Substitutions in a minibinder against ribosomal protein uL11

The starting design is a helical minibinder of 76 residues that rests its first two helices against uL11, a protein of the eukaryotic large ribosomal subunit. All structures and outcomes here come from computing and comparing modelled interfaces, not from measurement.

Target: MHQHETSRTIEVVPSASALIIKALKEPPRDRKKQKNIKHNGSVPFDEIVNIARQMRHRSLARELSGTIKEILGTAQSVGCSVDGRHPHDIIDDINSGAIECPAS

Starting design: SDYDERMQNYLRIMNRIADMYERKLESGKVSPRLLLIEFSQFRNEVIKEYDTEDPRIKRVLRRLDKVLERIKARIQ

Predicted structure:
Amino acid sequence: MHQHETSRTIEVVPSASALIIKALKEPPRDRKKQKNIKHNGSVPFDEIVNIARQMRHRSLARELSGTIKEILGTAQSVGCSVDGRHPHDIIDDINSGAIECPAS
Amino acid sequence: SDYDERMQNYLRIMNRIADMYERKLESGKVSPRLLLIEFSQFRNEVIKEYDTEDPRIKRVLRRLDKVLERIKARIQ
């Protein structure tokens, strides 16, 4: 019996799809990288990381980067761009080391 | 308009999400009870974050309701 939070206070974590559609509606806050970038159906990569953190305990990935790639896969399936790029291109950059993911 | 372009992109993504859940339901590989939970969460976010008085959003919500009923019908 592996106990990783089966207590009465288990919070129902929203699905990746719900978190993605929420992220599309909320504009980015005042961020140094966010000047006059269009937000027409593109989710910032930082928000993908935030989504991955929220879903970390439901992921079997050993590192956050694996969870991030899972979220990118969902974005790809639903036709959602990330930083104006196709999510598969970002996955390739993570795998090659061109993009460095945070550990946590 | 810029608003209309953004709205059409949101609608496209919402419809592709609905397509994804219909495919999962048809496949029989995912529990309909899990699909109900996840799809309900998605529908709730659309209601919460988008203008439900917009006719385009109303049309999508009618589709989402039909998908939801199909998922419920698979639950024994």
């Amino acid at each position: 019996m592996h106990q990783h939070e089966t207590s009465r206070t288990i919070e129902v974590v929203p699905s990746a799809s719900a978190l993605i559609i929420k992220a599309l509606k909320e504009p980015p806050r005042d961020r140094k990288k966010q000047k006059n970038i269009k937000h027409n159906g593109s989710v910032p990569f930082d928000e993908i990381v935030n989504i991955a953190r929220q879903m970390r305990h439901r992921s079997l990935a050993r590192e956050l980067s694996g969870t991030i790639k899972e979220i990118l896969g969902t974005a790809q399936s639903v036709g959602c761009s990330v930083d104006g790029r196709h999510p598969h291109d970002i996955i390739d950059d993570i795998n090659s080391g061109a993009i460095e993911c945070p550990a946590s | 308009s810029d608003y209309d372009e953004r709205m059409q992109n949101y609608l496209r993504i919402m419809n592709r999400i609905a397509d994804m859940y219909e495919r999962k339901l048809e496949s029989g590989k995912v529990s309909p009870r899990l699909l109900l939970i996840e799809f309900s969460q998605f529908r709730n976010e659309v209601i919460k974050e988008y203008d439900t008085e917009d006719p385009r959003i109303k049309r999508v919500l009618r589709r989402l309701d039909k998908v939801l009923e199909r998922i419920k019908a698979r639950i024994q």

On binder helix 1, I13, M14 and I17 cover a largely hydrophobic surface that includes target I21, L24, V78 and C80. Helix 2 runs along the target from P14 to K25, and binder Y50, in the following loop, lies against target I21 and K25. Each round is built on and compared with the current lead, initially this design.

1. Y3S, N9Q and Q41E: good idea or bad idea for binding? Bad idea; predicted binding drops. Position 3 makes no lasting contact either way. Q9 lies against target N40 and G41 but lacks asparagine's hydrogen bond to the N40 backbone, while E41 adds a salt bridge to target R58. Binder R12 and Y50 also lose hydrogen bonds to the target backbone, and these losses may outweigh the new bridge.

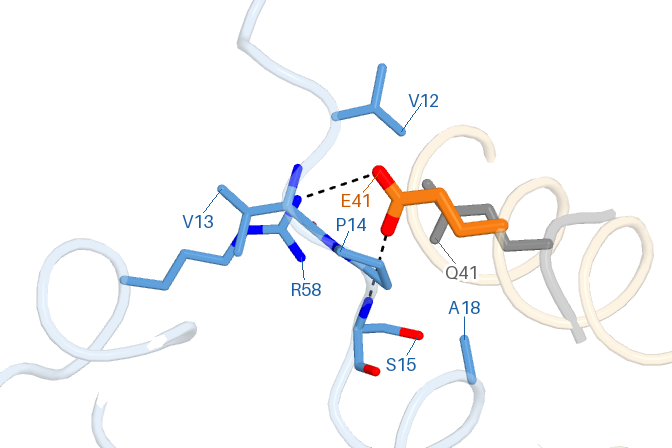
Q41E near target P14, S15 and R58, with the old side chain gray, the new one orange and target residues blue. Only one of the repeated predictions is pictured each time, with dashes for its possible hydrogen bonds; only those that persist from model to model count as bonds in the text.

2. Is binding preserved, improved or reduced following F42A? Reduced, in the prediction. The helix 2 phenylalanine rests on target I21, which alanine hardly reaches. Binder V46 picks up contact with I21, but Y50 lets go of it, suggesting that the ring also supports neighbouring contacts.

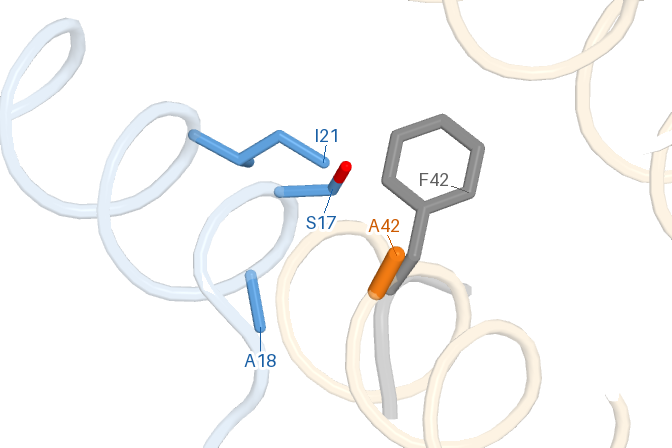
F42A beside target S17, A18 and I21.

3. What would you expect R16K, F42V and E45D to do to binding? Probably weaken it greatly. In the current lead, R16 hydrogen-bonds to the backbone of target S77, F42 meets target I21, and E45 lies along target A18, I21 and K22. All the replacements are shorter and may fall short, but the variant cannot be placed reliably.

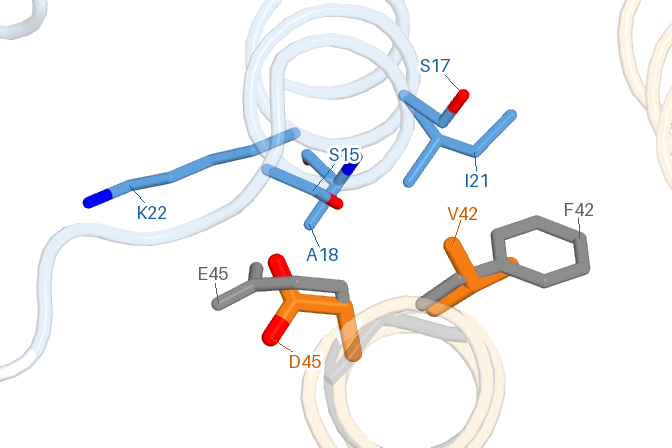
E45D and F42V laid onto the earlier design's pose, near target A18, I21 and K22.

4. How would you characterise the impact of Q8K, Q41E and P55K on the bound state? The modelled complex is destabilised. Positions 8 and 55, on helices 1 and 3, have no lasting target contact. E41 keeps glutamine's contacts with target P14 and S15, this time without a salt bridge. The contacts do not explain the drop.

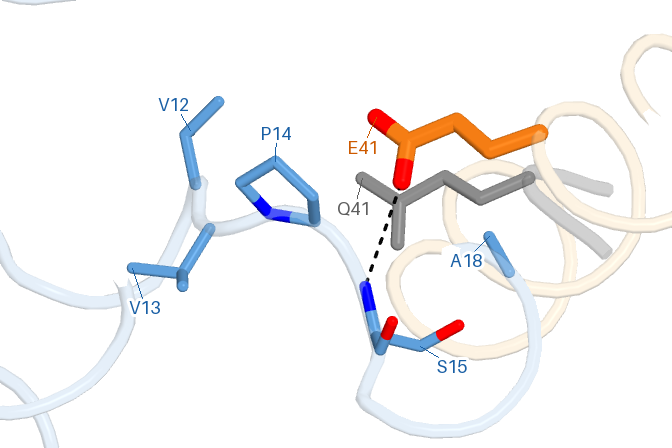
Q41E beside target V13, P14 and S15.

5. In what direction, if any, would N9E, R16P and E45D move binding? Sharply downward, by prediction. Binder N9 and R16 normally hydrogen-bond to the backbone at target N40 and S77. Glutamate and proline side chains cannot donate such bonds, and proline may distort helix 1. With no dependable placement, however, the cause remains open.

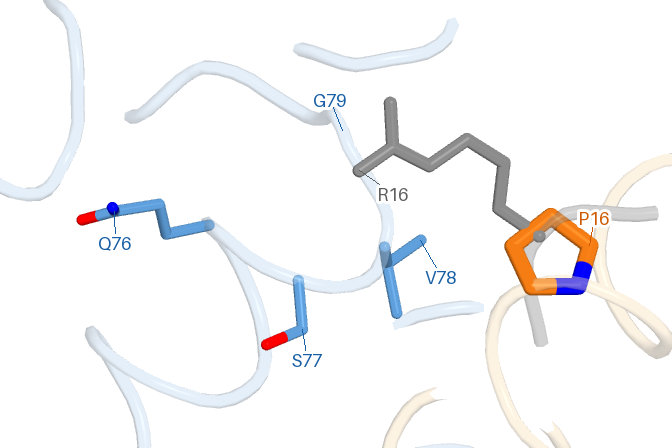
R16P beside target S77, V78 and G79.

6. Is Y50K a good idea or a bad one? A bad one; predicted affinity falls steeply. Tyrosine hydrogen-bonds to the backbone of target I21 and lies against I21 and K25, whereas lysine only grazes K25. Losing the ring and bringing like charges together may both hurt.

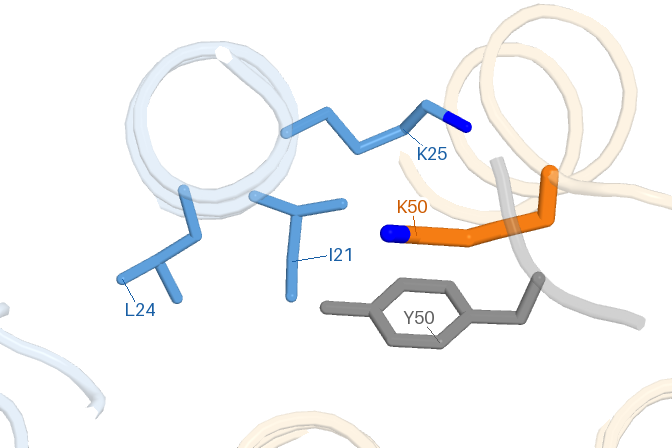
Y50K beside target I21, L24 and K25.

7. Does I17F preserve, improve or reduce binding? It greatly improves predicted binding, and the variant becomes the current lead. Phenylalanine keeps isoleucine's contacts with target S17 and V78 and also reaches I20 and T74, probably filling the space between two target helices more fully. Binder Y21 gains a hydrogen bond to target S17, while binder M20 loses its packing against target V78.

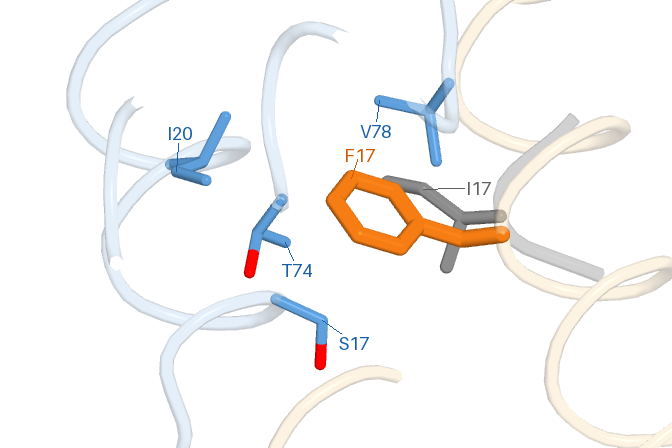
I17F among target S17, I20, T74 and V78.

8. How do E5M, E45D and E49K affect the bound state? It is strongly destabilised in the model, with no reliable placement. Binder E5 has no lasting contact to lose, but E45 lies against target K22, and E49 against K22 and K25. A lysine at 49 may be repelled there, though its effect is not isolated.

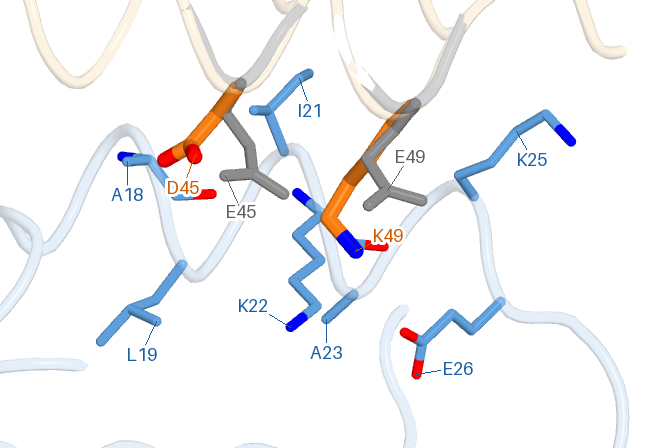
E49K and E45D laid onto the earlier design's pose, near target A18, K22 and K25.

9. Which way, if any, would R12T, F42Y and Y50W move binding? Far downward, as computed. Threonine may be too short for R12's hydrogen bond to the backbone of target G79, and the enlarged aromatics may crowd target I21. Both ideas are tentative, since the variant's position is uncertain.

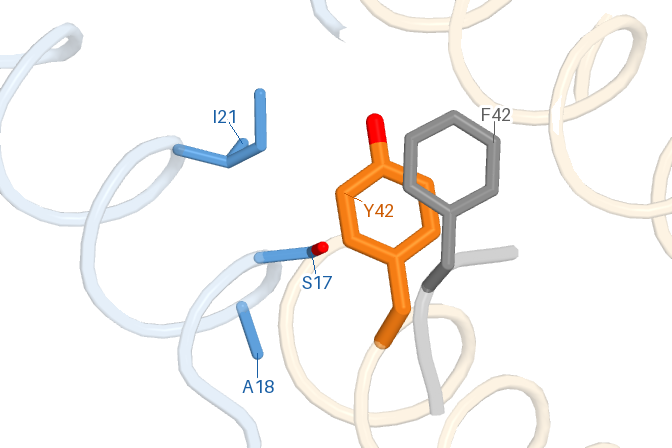
F42Y beside target S17, A18 and I21.

10. F42A, now with F17 in the binder: good idea or bad? Bad; predicted binding drops sharply. F42 covers target S17 and I21 in the current lead, and with alanine no trustworthy arrangement emerges. The ring at 17 apparently cannot stand in for the one at 42.

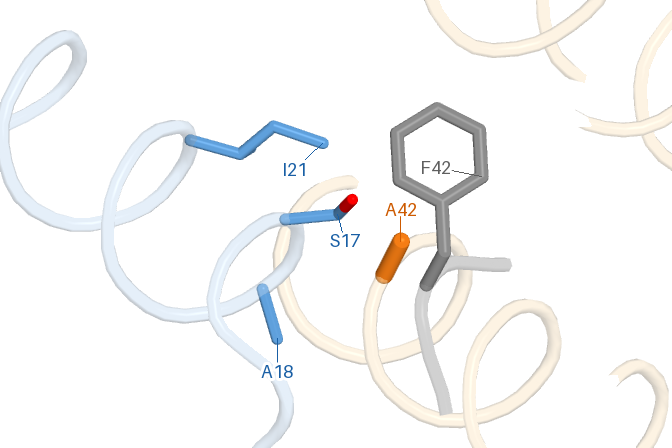
F42A near target S17, A18 and I21.

11. What would you expect from R6M, E38D and E49Y? Probably stronger binding, and all three join the current lead. M6 settles against target N40, where R6 has no lasting contact at this stage. D38 keeps glutamate's contacts with target S15 and its salt bridge to target R58. Y49 still lies along target K22 and K25, whose long carbon chains may suit a ring. No single substitution can take the credit.

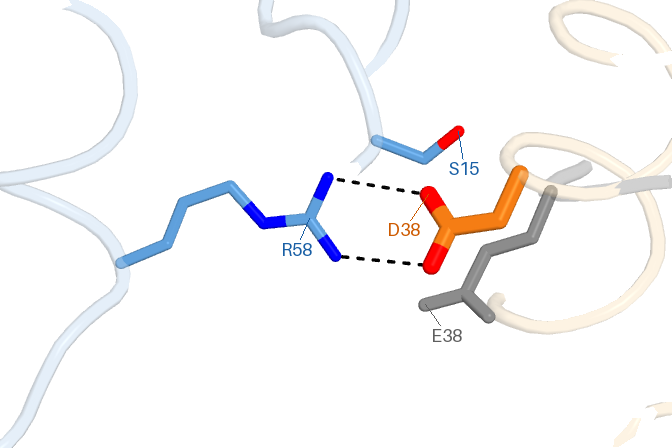
E38D beside target S15 and R58.

12. How would you characterise the impact of R16Y, M20H and Y50D? The predicted complex is greatly destabilised and its geometry uncertain. In the current lead, R16 rests on target V78, while M20 only brushes target S77. Aspartate at 50 swaps a ring for a charge beside hydrophobic target I21, a plausible contributor.

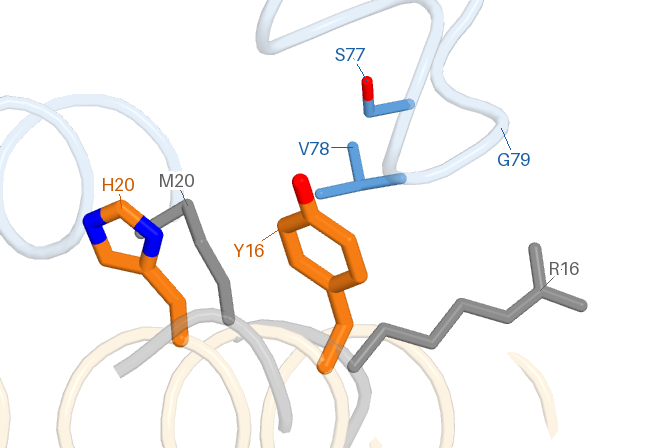
R16Y and M20H beside target S77, V78 and G79.

13. In what direction, if any, would Y50A move binding? Downward, in the model. Alanine gives up tyrosine's hydrogen bond and its packing against target I21 and K25. Binder F17 and E45 gain contact with I21 as M14 loses it. Since alanine adds no charge, the missing tyrosine itself seems to matter.

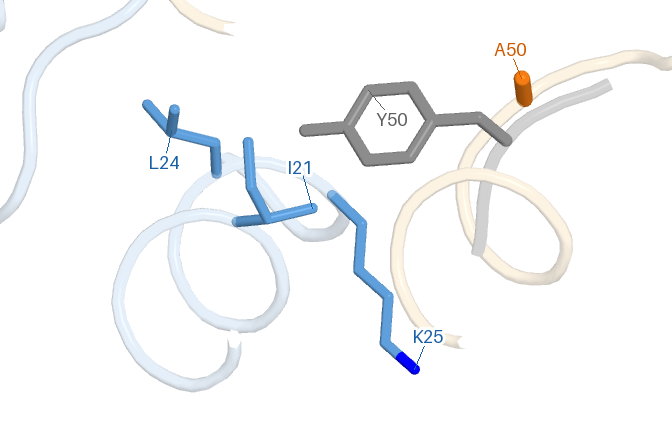
Y50A beside target I21, L24 and K25.

14. F17I: good idea or bad idea? Bad idea; expected affinity drops a long way. Isoleucine touches target S17, I21 and V78 but misses I20 and T74, and binder F42 loses target S17. This reversal of round 7 supports the value of the ring's reach.

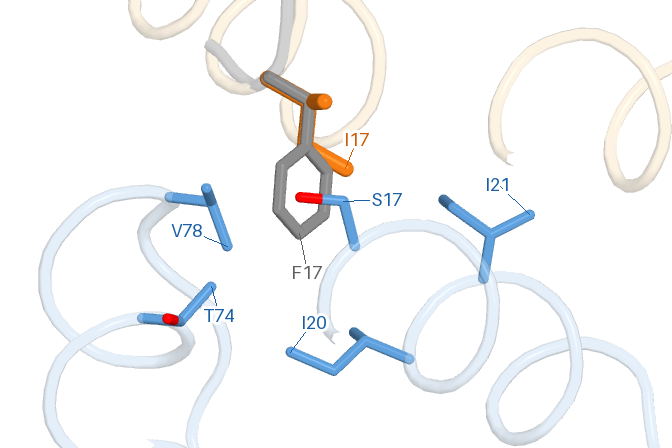
F17I among target S17, I20, I21, T74 and V78.

15. Is binding preserved, improved or reduced following N9S, F42I and Y50L? Greatly reduced, by prediction. Position 9 stays marginal and I42 still meets target S17 and I21, but L50 loses tyrosine's hold. Binder F17 also slips off target I20 and T74. Hydrophobic character alone may not be enough at 42 and 50.

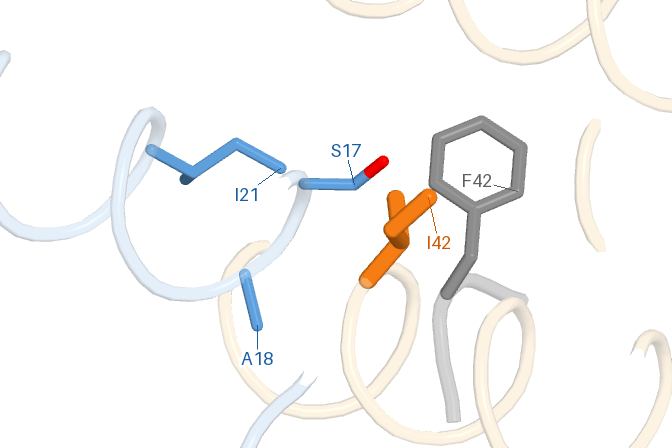
F42I beside target S17, A18 and I21.

16. What should R16I, F17V and D38E do to binding, if anything? Probably weaken it severely. The new contacts cannot be modelled reliably. Valine probably lacks F17's reach to target I20 and T74, and adjacent beta-branched residues may strain helix 1 over target V78. E38 is a less likely cause, having made the same contacts as D38 earlier.

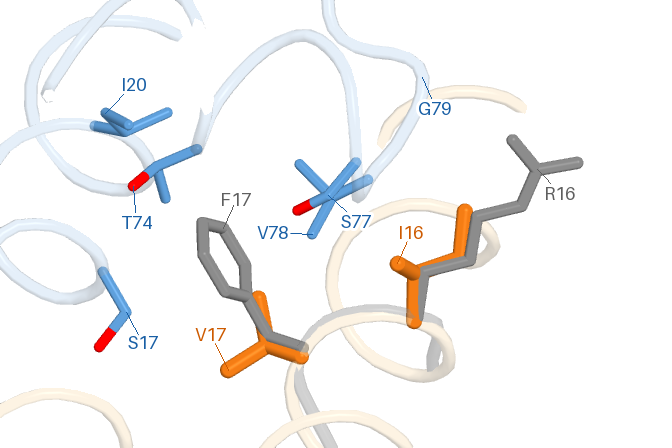
F17V and R16I laid onto the earlier design's pose, near target I20, T74 and V78.

17. What is the impact of E45Q on the bound state? It is essentially unaltered in the model, so the current lead stays. Glutamine keeps target A18 and trades K22 for I21, suggesting that this helix 2 position does not need a negative charge.

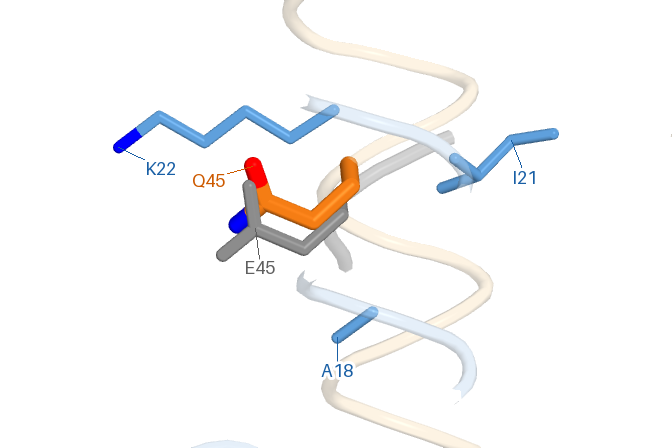
E45Q beside target A18, I21 and K22.

18. Which way, if any, would F17I, Q41D and Y49E move binding? Steeply downward, as predicted. I17 again misses target I20 and T74, the shorter D41 loses the hydrogen bond to target S15, and E49 keeps only target K25. Binder Y21 also leaves target S17. Round 14 shows that F17I alone can cause a large predicted loss.

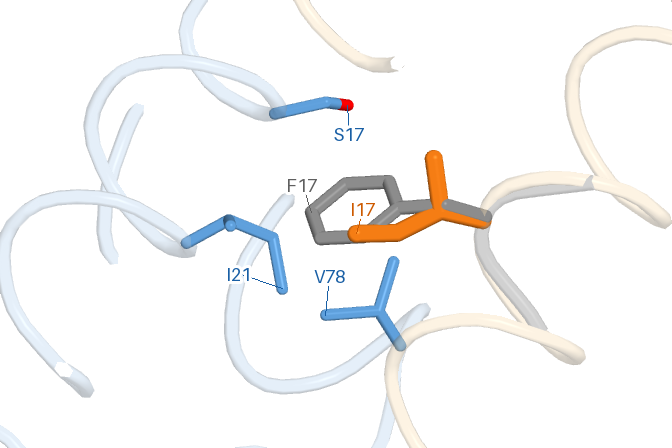
F17I with the old binder laid onto the new pose, near target S17, I21 and V78.

The best design overall comes from round 11 and carries R6M, I17F, E38D and E49Y. Its interface is confidently modelled, and its predicted binding is far better than the starting design's.

Final design: SDYDEMMQNYLRIMNRFADMYERKLESGKVSPRLLLIDFSQFRNEVIKYYDTEDPRIKRVLRRLDKVLERIKARIQ

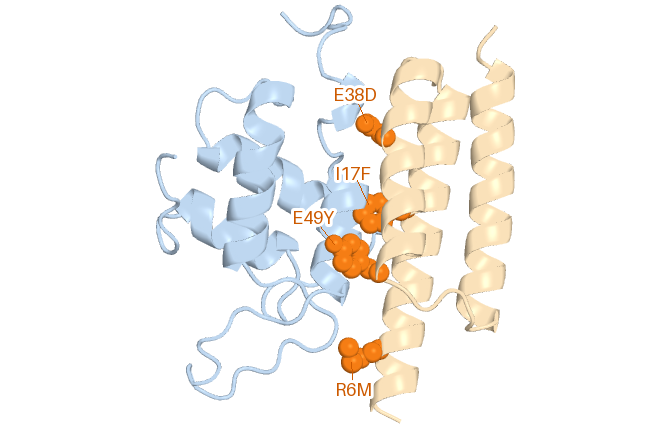
The whole final complex, with the target pale blue, the binder pale orange and side chains that differ from the start as orange spheres.

Against this target, the predictions favor aromatic anchors on the binder: F17 reaching target I20 and T74, F42 covering target S17 and I21, and Y50 lying on target I21 and K25 while hydrogen-bonding to the backbone. Binder I13 and M14 extend this hydrophobic patch, though neither is varied.

Around the patch, the favored design uses R12 and Q41 to hydrogen-bond to the target backbone, and an acid at 38 to pair with target R58. M6, D38 and Y49 are supported only as a set, while position 45 accepts glutamate or glutamine. The predictions argue against smaller or aliphatic anchors and against lysine at 50. With evidence only from combined substitutions, they also disfavor enlarged rings at 42 and 50, proline in helix 1, aspartate at 45 and lysine at 49.